The target was a member of the cysteine-rich secretory protein family from Chloroflexota, or possibly one domain of it. Its site combined strands with neighbouring loops and helices. An 85-residue minibinder met this surface mainly through its third helix and the long C-terminal loop that followed.

Target sequence: MPAAVSQPREFVSVEDRAVELLAAMNAARAQAGLEPLTWDSDLAAVALARAGDLIEHDYFDHYGPDGRSAFSELAARGIRYGLAGENLARNNYAEAKTVQAAFQGLMGSPGHRANILEPRFSRVGVAAVRAGRVWLYVTIFTD

Starting binder sequence: MSKEENKKYLKEAKEEFKKFREKALPFLSEEKRKEFLKDVEELEKLGLTNFEEYARRASRIMYKISKDDPELMDLRMGRMPPYRR

Backbone model:
Amino acid sequence: MPAAVSQPREFVSVEDRAVELLAAMNAARAQAGLEPLTWDSDLAAVALARAGDLIEHDYFDHYGPDGRSAFSELAARGIRYGLAGENLARNNYAEAKTVQAAFQGLMGSPGHRANILEPRFSRVGVAAVRAGRVWLYVTIFTD
Amino acid sequence: MSKEENKKYLKEAKEEFKKFREKALPFLSEEKRKEFLKDVEELEKLGLTNFEEYARRASRIMYKISKDDPELMDLRMGRMPPYRR
Repeated sequence: MPAAVSQPREFVSVEDRAVELLAAMNAARAQAGLEPLTWDSDLAAVALARAGDLIEHDYFDHYGPDGRSAFSELAARGIRYGLAGENLARNNYAEAKTVQAAFQGLMGSPGHRANILEPRFSRVGVAAVRAGRVWLYVTIFTD
Repeated sequence: MSKEENKKYLKEAKEEFKKFREKALPFLSEEKRKEFLKDVEELEKLGLTNFEEYARRASRIMYKISKDDPELMDLRMGRMPPYRR
């Protein structure tokens, strides 16, 4: 076993996996009779900042040690919204399977599925990052 | 968060944590199992009624035992309720 328990602080953003997760979410929304979520680059930047914070400070939670969150990040960037949400997913599957695993996990949880299927959400940003052997997905939803 | 929303999300968080416990226990070493069950007991003794505090503490317990264990890495998913301005 590696001597260090903490994950590497370095990570790589993999936009193709983020796009794949969005496509899966939009397929589920279509089956539910909902409009697709539209990619928003500002929300994607929030998602990436969140992913970096999770890795840098070694936590898996909507709120960081300093109380930071997607909501504080949205506010700091001046992003307007009436409604916002965040989903987090983590796994260590191979690259070919990691998105399907993340999506299935999110849909299996009522709270995460509720965000994916929220009719009031219209915009989305996804960060898919790899840190060592771990894939991390952050999804930021707004109206 | 309204009182009604808090009760709903708290119930969901407790159910999610119970499912995690049921899936994880068979895979934990004896040492990790003892630590996990102690943490679960301490969480339950707090009698938390606030969803966010419960979810934060439950998430930390789940992350602690799963973060370096390949068999457990996809058993835990974070949750954030919709937030209104």

All structures and binding outcomes here were computational predictions, and none was checked by experiment.

The first variant combined M77A and Y83F in the binder's C-terminal loop. Were the binder to take on both, the prediction ran, binding would improve. M77 had rested against target A89 and G105, whereas the smaller alanine lay against target F60 and L88 and hydrogen-bonded through its backbone to target H112, a bond that binder G78 gave up. Binder R76 now reached target A89 and L106, suggesting that the methionine had been in its way. F83 kept the tyrosine's contacts with target F71, Y81 and A84. Neither substitution was tested alone, and both passed into the new incumbent.

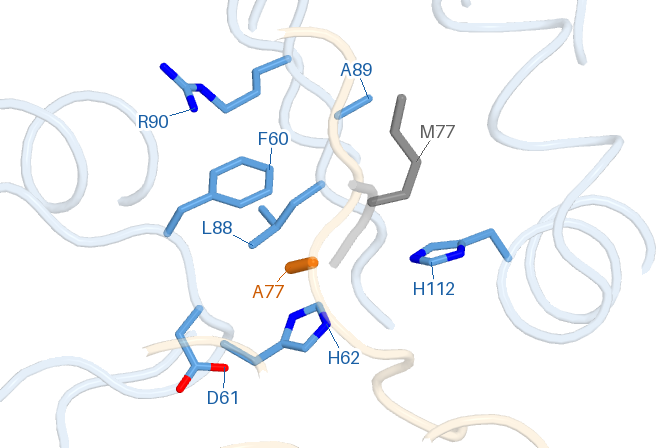
M77A near target F60, L88, A89 and H112, with the old side chain in gray, the new one in orange and target residues in blue. Here and below, any dashes link polar atoms that lie close in one sampled model; only those that persist from model to model count as bonds in the text.

The next variant carried M73G, earlier in the same loop. After this substitution, the binder was predicted to hold the target far more loosely than the incumbent did. M73 had nestled against target N92 and V134, and the glycine variant could not be placed reliably. Removing the side chain probably cost that packing and may also have made the loop more flexible.

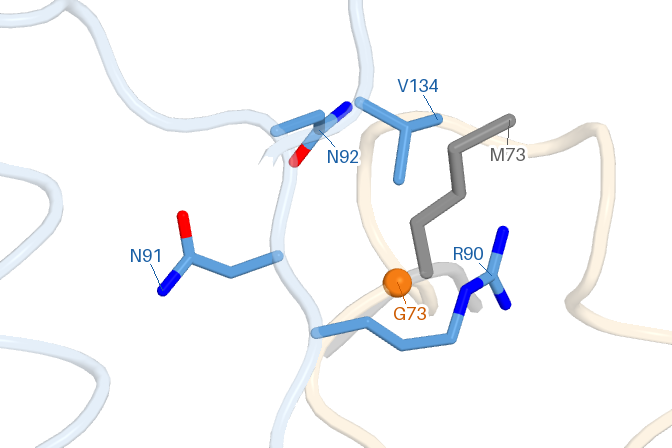
M73G beside target R90, N91, N92 and V134.

R56F and Y63W came together in the binder's third helix. With this pair, the modelled association deteriorated sharply. Binder R56 had only grazed target D61 and Y63, while the binder's own Y63 had hydrogen-bonded to target D58 and leaned on target D58, Y59 and F60. No dependable arrangement emerged for the variant. Tryptophan is bulkier than tyrosine and lacks its hydroxyl, a plausible cause, although R56F could have contributed.

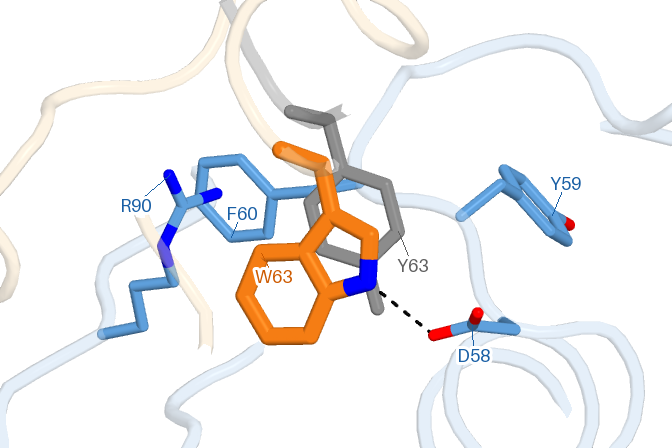
Y63W beside target D58, Y59, F60 and R90.

Engineered into the incumbent's loop, M73W loosened predicted binding. The binder's placement became uncertain, so it was unclear what replaced the methionine's contacts with target N92 and V134. Since both removing and enlarging the side chain had hurt, this spot appeared to depend on fit more than on sheer hydrophobic area.

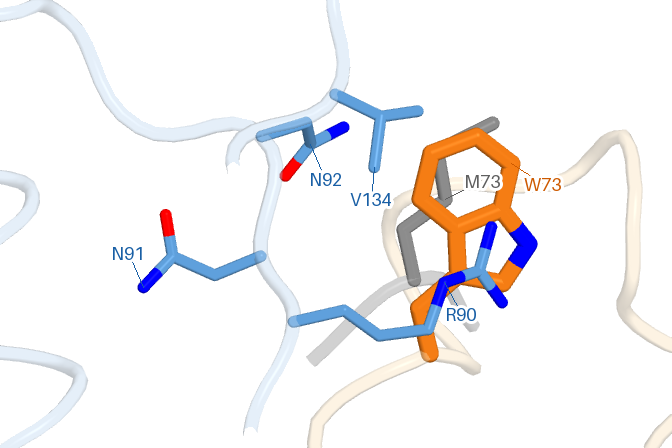
M73W, with the variant laid onto the earlier design's pose, near target N92 and V134.

Another variant paired E16Q in the first helix with M73L in the loop. Adopting them was expected to bring a large loss of binding. Binder E16 had hydrogen-bonded to target S109, M73 had covered target N92 and V134, and the variant gave no trustworthy complex to compare. Branched leucine may fit poorly where slender, flexible methionine lay, but its effect could not be separated from that of E16Q.

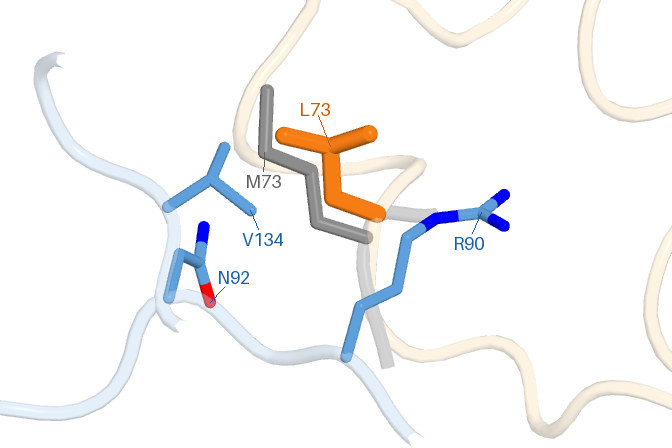
M73L beside target R90, N92 and V134.

After L75E, also in the loop, the modelled binder held on more loosely than the incumbent. Leucine had pressed against target F60 and R90 while pairing its backbone with that of R90. Glutamate kept the backbone hydrogen bond but lost the packing, and a new contact between binder M73 and target N91 did not make up for it. No salt bridge to target R90 appeared, so a nonpolar side chain seemed more useful here than an opposite charge.

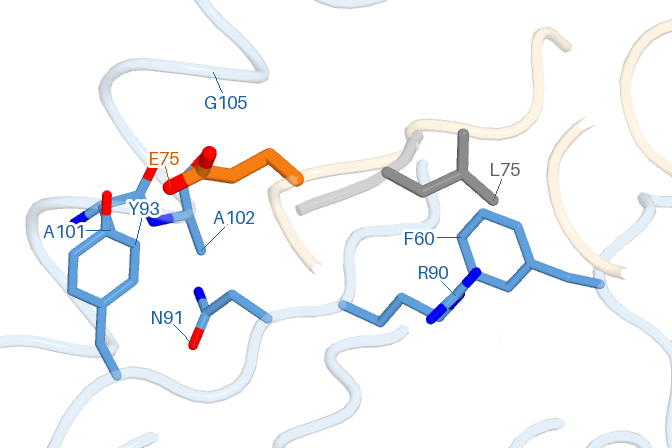
L75E among target F60, R90, N91 and Y93.

With M80K, farther along the loop, the predicted association deteriorated. Methionine had lain against target H62 and Y63, its backbone hydrogen-bonded to target H62 and N115. The lysine variant had no well-defined position on the target. Lysine is similarly long, but its charged tip is costly to remove from water and probably suited this surface less well.

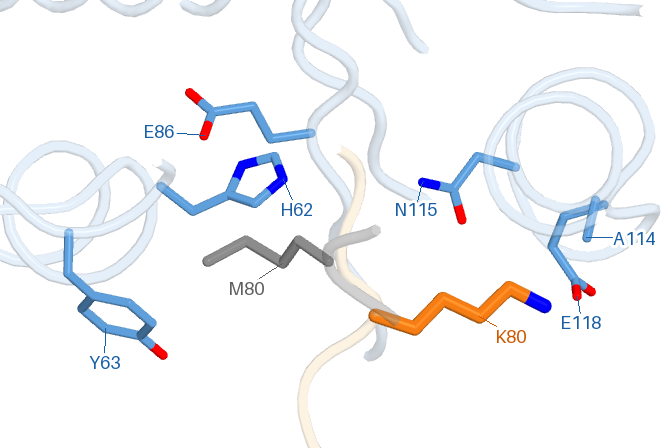
M80K, with the variant laid onto the earlier design's pose, near target H62, Y63, E86 and N115.

Introduced at opposite ends of the loop, P70R and R85Q greatly weakened predicted binding. The backbone of binder P70 had hydrogen-bonded to target N92, and binder R85 had rested on target Y81. The new complex was too uncertain to interpret. Losing proline's rigidity may have unsettled the loop, though either substitution could have been responsible.

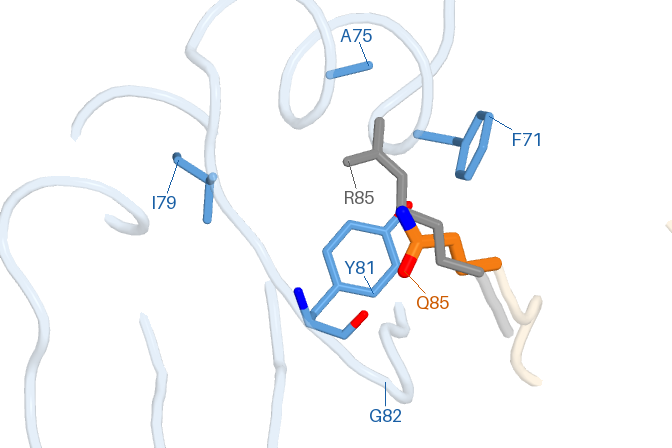
R85Q near target F71, Y81 and G82.

Were the loop to take on R79A, the computed result would be an improvement in binding. Arginine had contacted target G111 and hydrogen-bonded to its backbone. Alanine surrendered that bond but sat against both target G111 and H112. A methyl group may have settled more easily against this target helix, without the cost of immobilizing a long side chain. R79A joined M77A and Y83F in the incumbent.

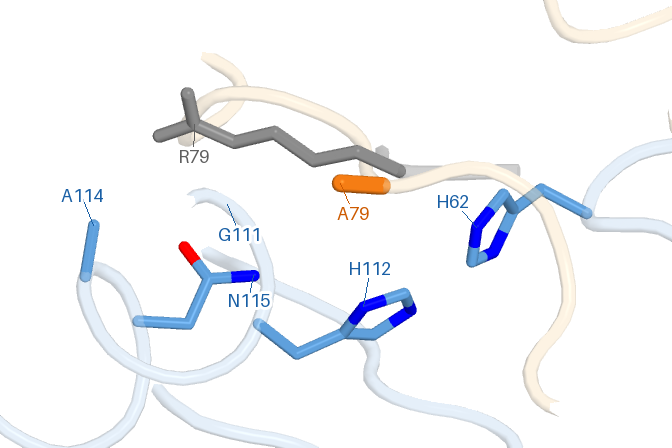
R79A beside target H62, G111, H112 and N115.

After S59N in the third helix, the binder was predicted to hold on more tightly than the incumbent. Serine had only brushed target F60, whereas asparagine rested against target D61 and hydrogen-bonded to it. The longer amide side chain apparently reached a polar partner that the hydroxyl had not. The bond between binder E16 and target S109 disappeared without cancelling the gain, and S59N was carried forward.

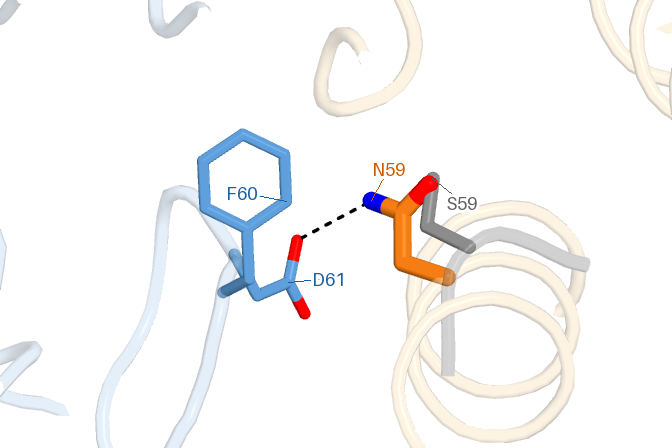
S59N beside target F60 and D61.

E16Q then returned, alongside R76L in the loop. With these, the modelled association deteriorated severely. Binder R76 had stretched across target A89, G105, L106 and H112 and hydrogen-bonded to the backbone of G105. Leucine, shorter and without a polar tip, lay on target F60 instead. The binder shifted, gaining a few contacts but losing others, including the bonds from its N59 to target D61 and its P70 to target N92. Position 16 made only glancing contact before and after, so R76L was the likelier cause, though it was not isolated.

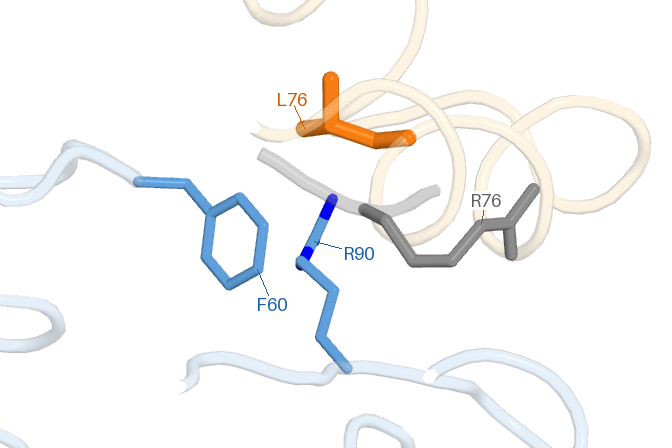
R76L, with the old binder laid onto the new pose, near target F60 and R90.

Engineered into the incumbent's loop, G78F greatly tightened predicted binding. Both residues hydrogen-bonded through the backbone to target H62, and the only addition was the restored bond between binder E16 and target S109. The contacts did not explain so large a gain. Replacing flexible glycine may have steadied the loop in its bound shape. G78F entered the incumbent.

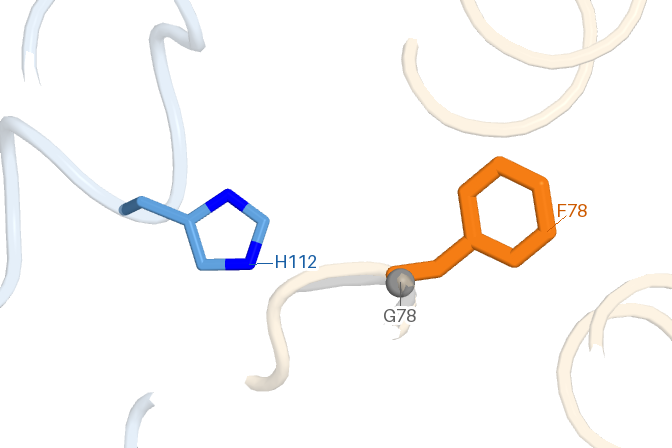
G78F near target H112.

The following variant combined R76M and F78Q in the loop. Taking on both was expected to cause a large loss of binding. Methionine left the arginine's site around target G105 for target F60, while glutamine lost the backbone bond to target H62 and merely skimmed target G108, S109 and P110. The binder moved, with its M73 trading target N92 for F60. Either substitution could have dislodged the loop.

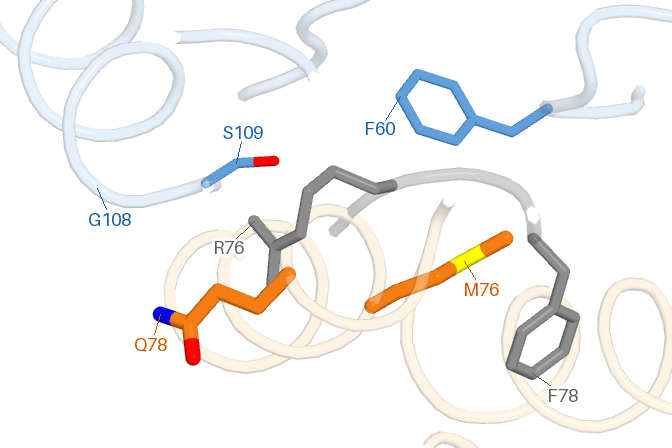
R76M and F78Q, with the old binder laid onto the new pose, near target F60, G108 and S109.

After R76S alone, the modelled binder held on far more loosely than the incumbent. Serine stayed near target A89, G105, L106 and H112 but scarcely reached them, and the hydrogen bond to G105 was gone. Binder R85 also lost its packing against target G82. A small polar group apparently could not stand in for arginine's length.

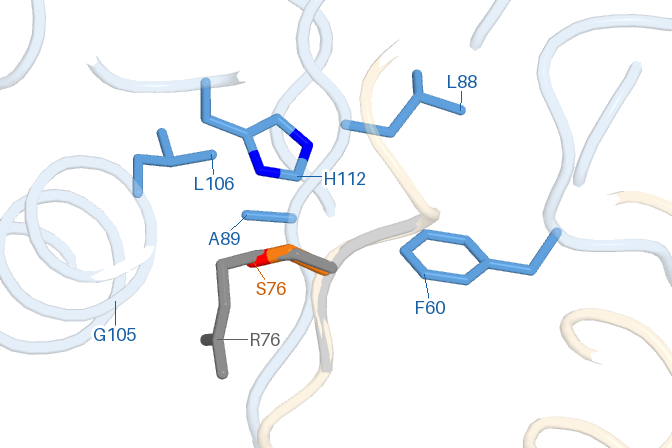
R76S among target F60, A89, G105, L106 and H112.

With E12N in the first helix, the predicted association seemed to hold. Glutamate had grazed target P110 and G111, and asparagine grazed only P110. So peripheral a position probably had little use for its charge. The incumbent kept E12.

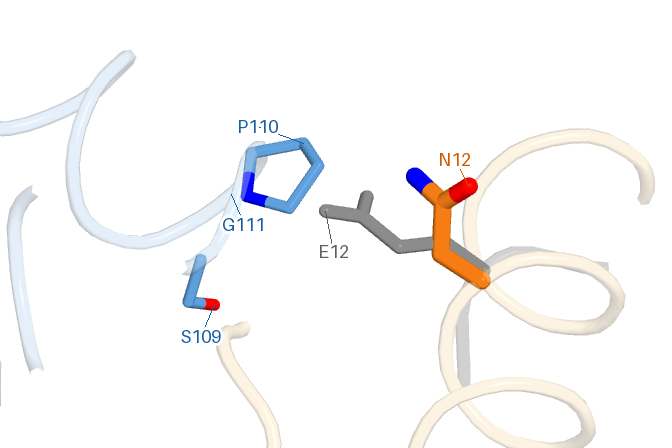
E12N near target S109, P110 and G111.

Placed in the incumbent's loop, R76Q greatly loosened predicted binding. Glutamine, like leucine and methionine, lay on target F60 and gave up the arginine's contacts around target G105. Backbone bonds from binder A77 to target L88 and binder P70 to target N92 also vanished, and new contacts with target R90 and N91 did not compensate. Glutamine can donate hydrogen bonds, but probably lacked the reach or charged group that this site favored.

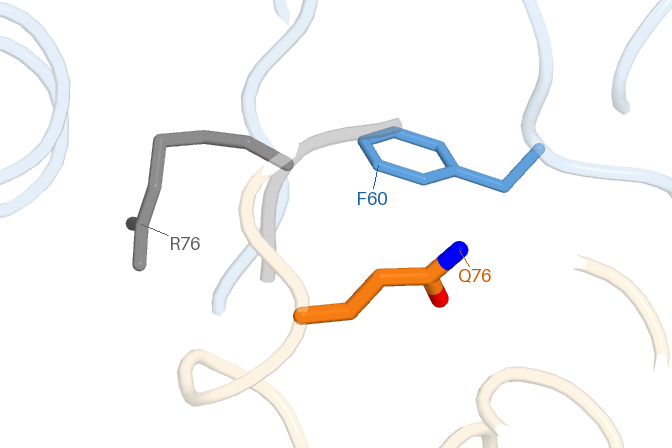
R76Q, with the old binder laid onto the new pose, near target F60.

The best design overall carried S59N, M77A, G78F, R79A and Y83F. It was predicted to bind far better than the starting design, through a confidently modelled interface.

Final binder sequence: MSKEENKKYLKEAKEEFKKFREKALPFLSEEKRKEFLKDVEELEKLGLTNFEEYARRANRIMYKISKDDPELMDLRAFAMPPFRR

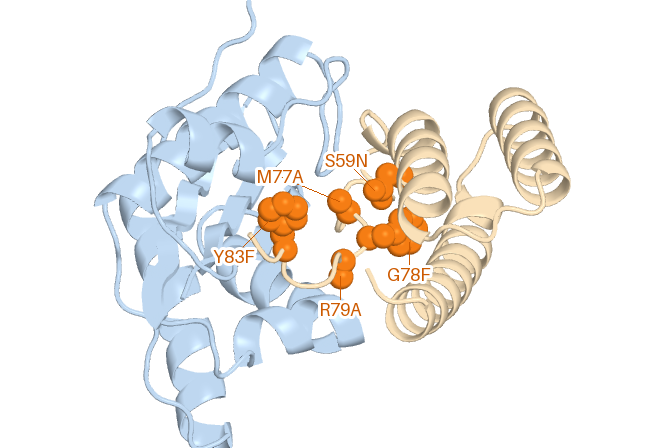
The whole final complex, with the target in pale blue, the binder in pale orange and the side chains that differ from the start as orange spheres.

The predictions favored an extended binder loop pairing its backbone with the target's, through L75 with target R90, A77 with L88, F83 with A84 and R85 with G82. Its clearest side-chain need was arginine at 76, reaching target G105. They also favored methionine at 73 against target N92 and V134, nonpolar residues at 75 and 80, alanine at 79 and probably 77, and phenylalanine over glycine at 78. Either aromatic residue tried at 83 covered target F71 and Y81. On the third helix, asparagine at 59 suited target D61, while binder Y63 and K67 met target D58 with a hydrogen bond and a salt bridge. The models argued against shortening binder R76, reshaping M73, or putting charge on L75 or M80, and, less certainly because those substitutions came in pairs, against disturbing binder Y63 or P70.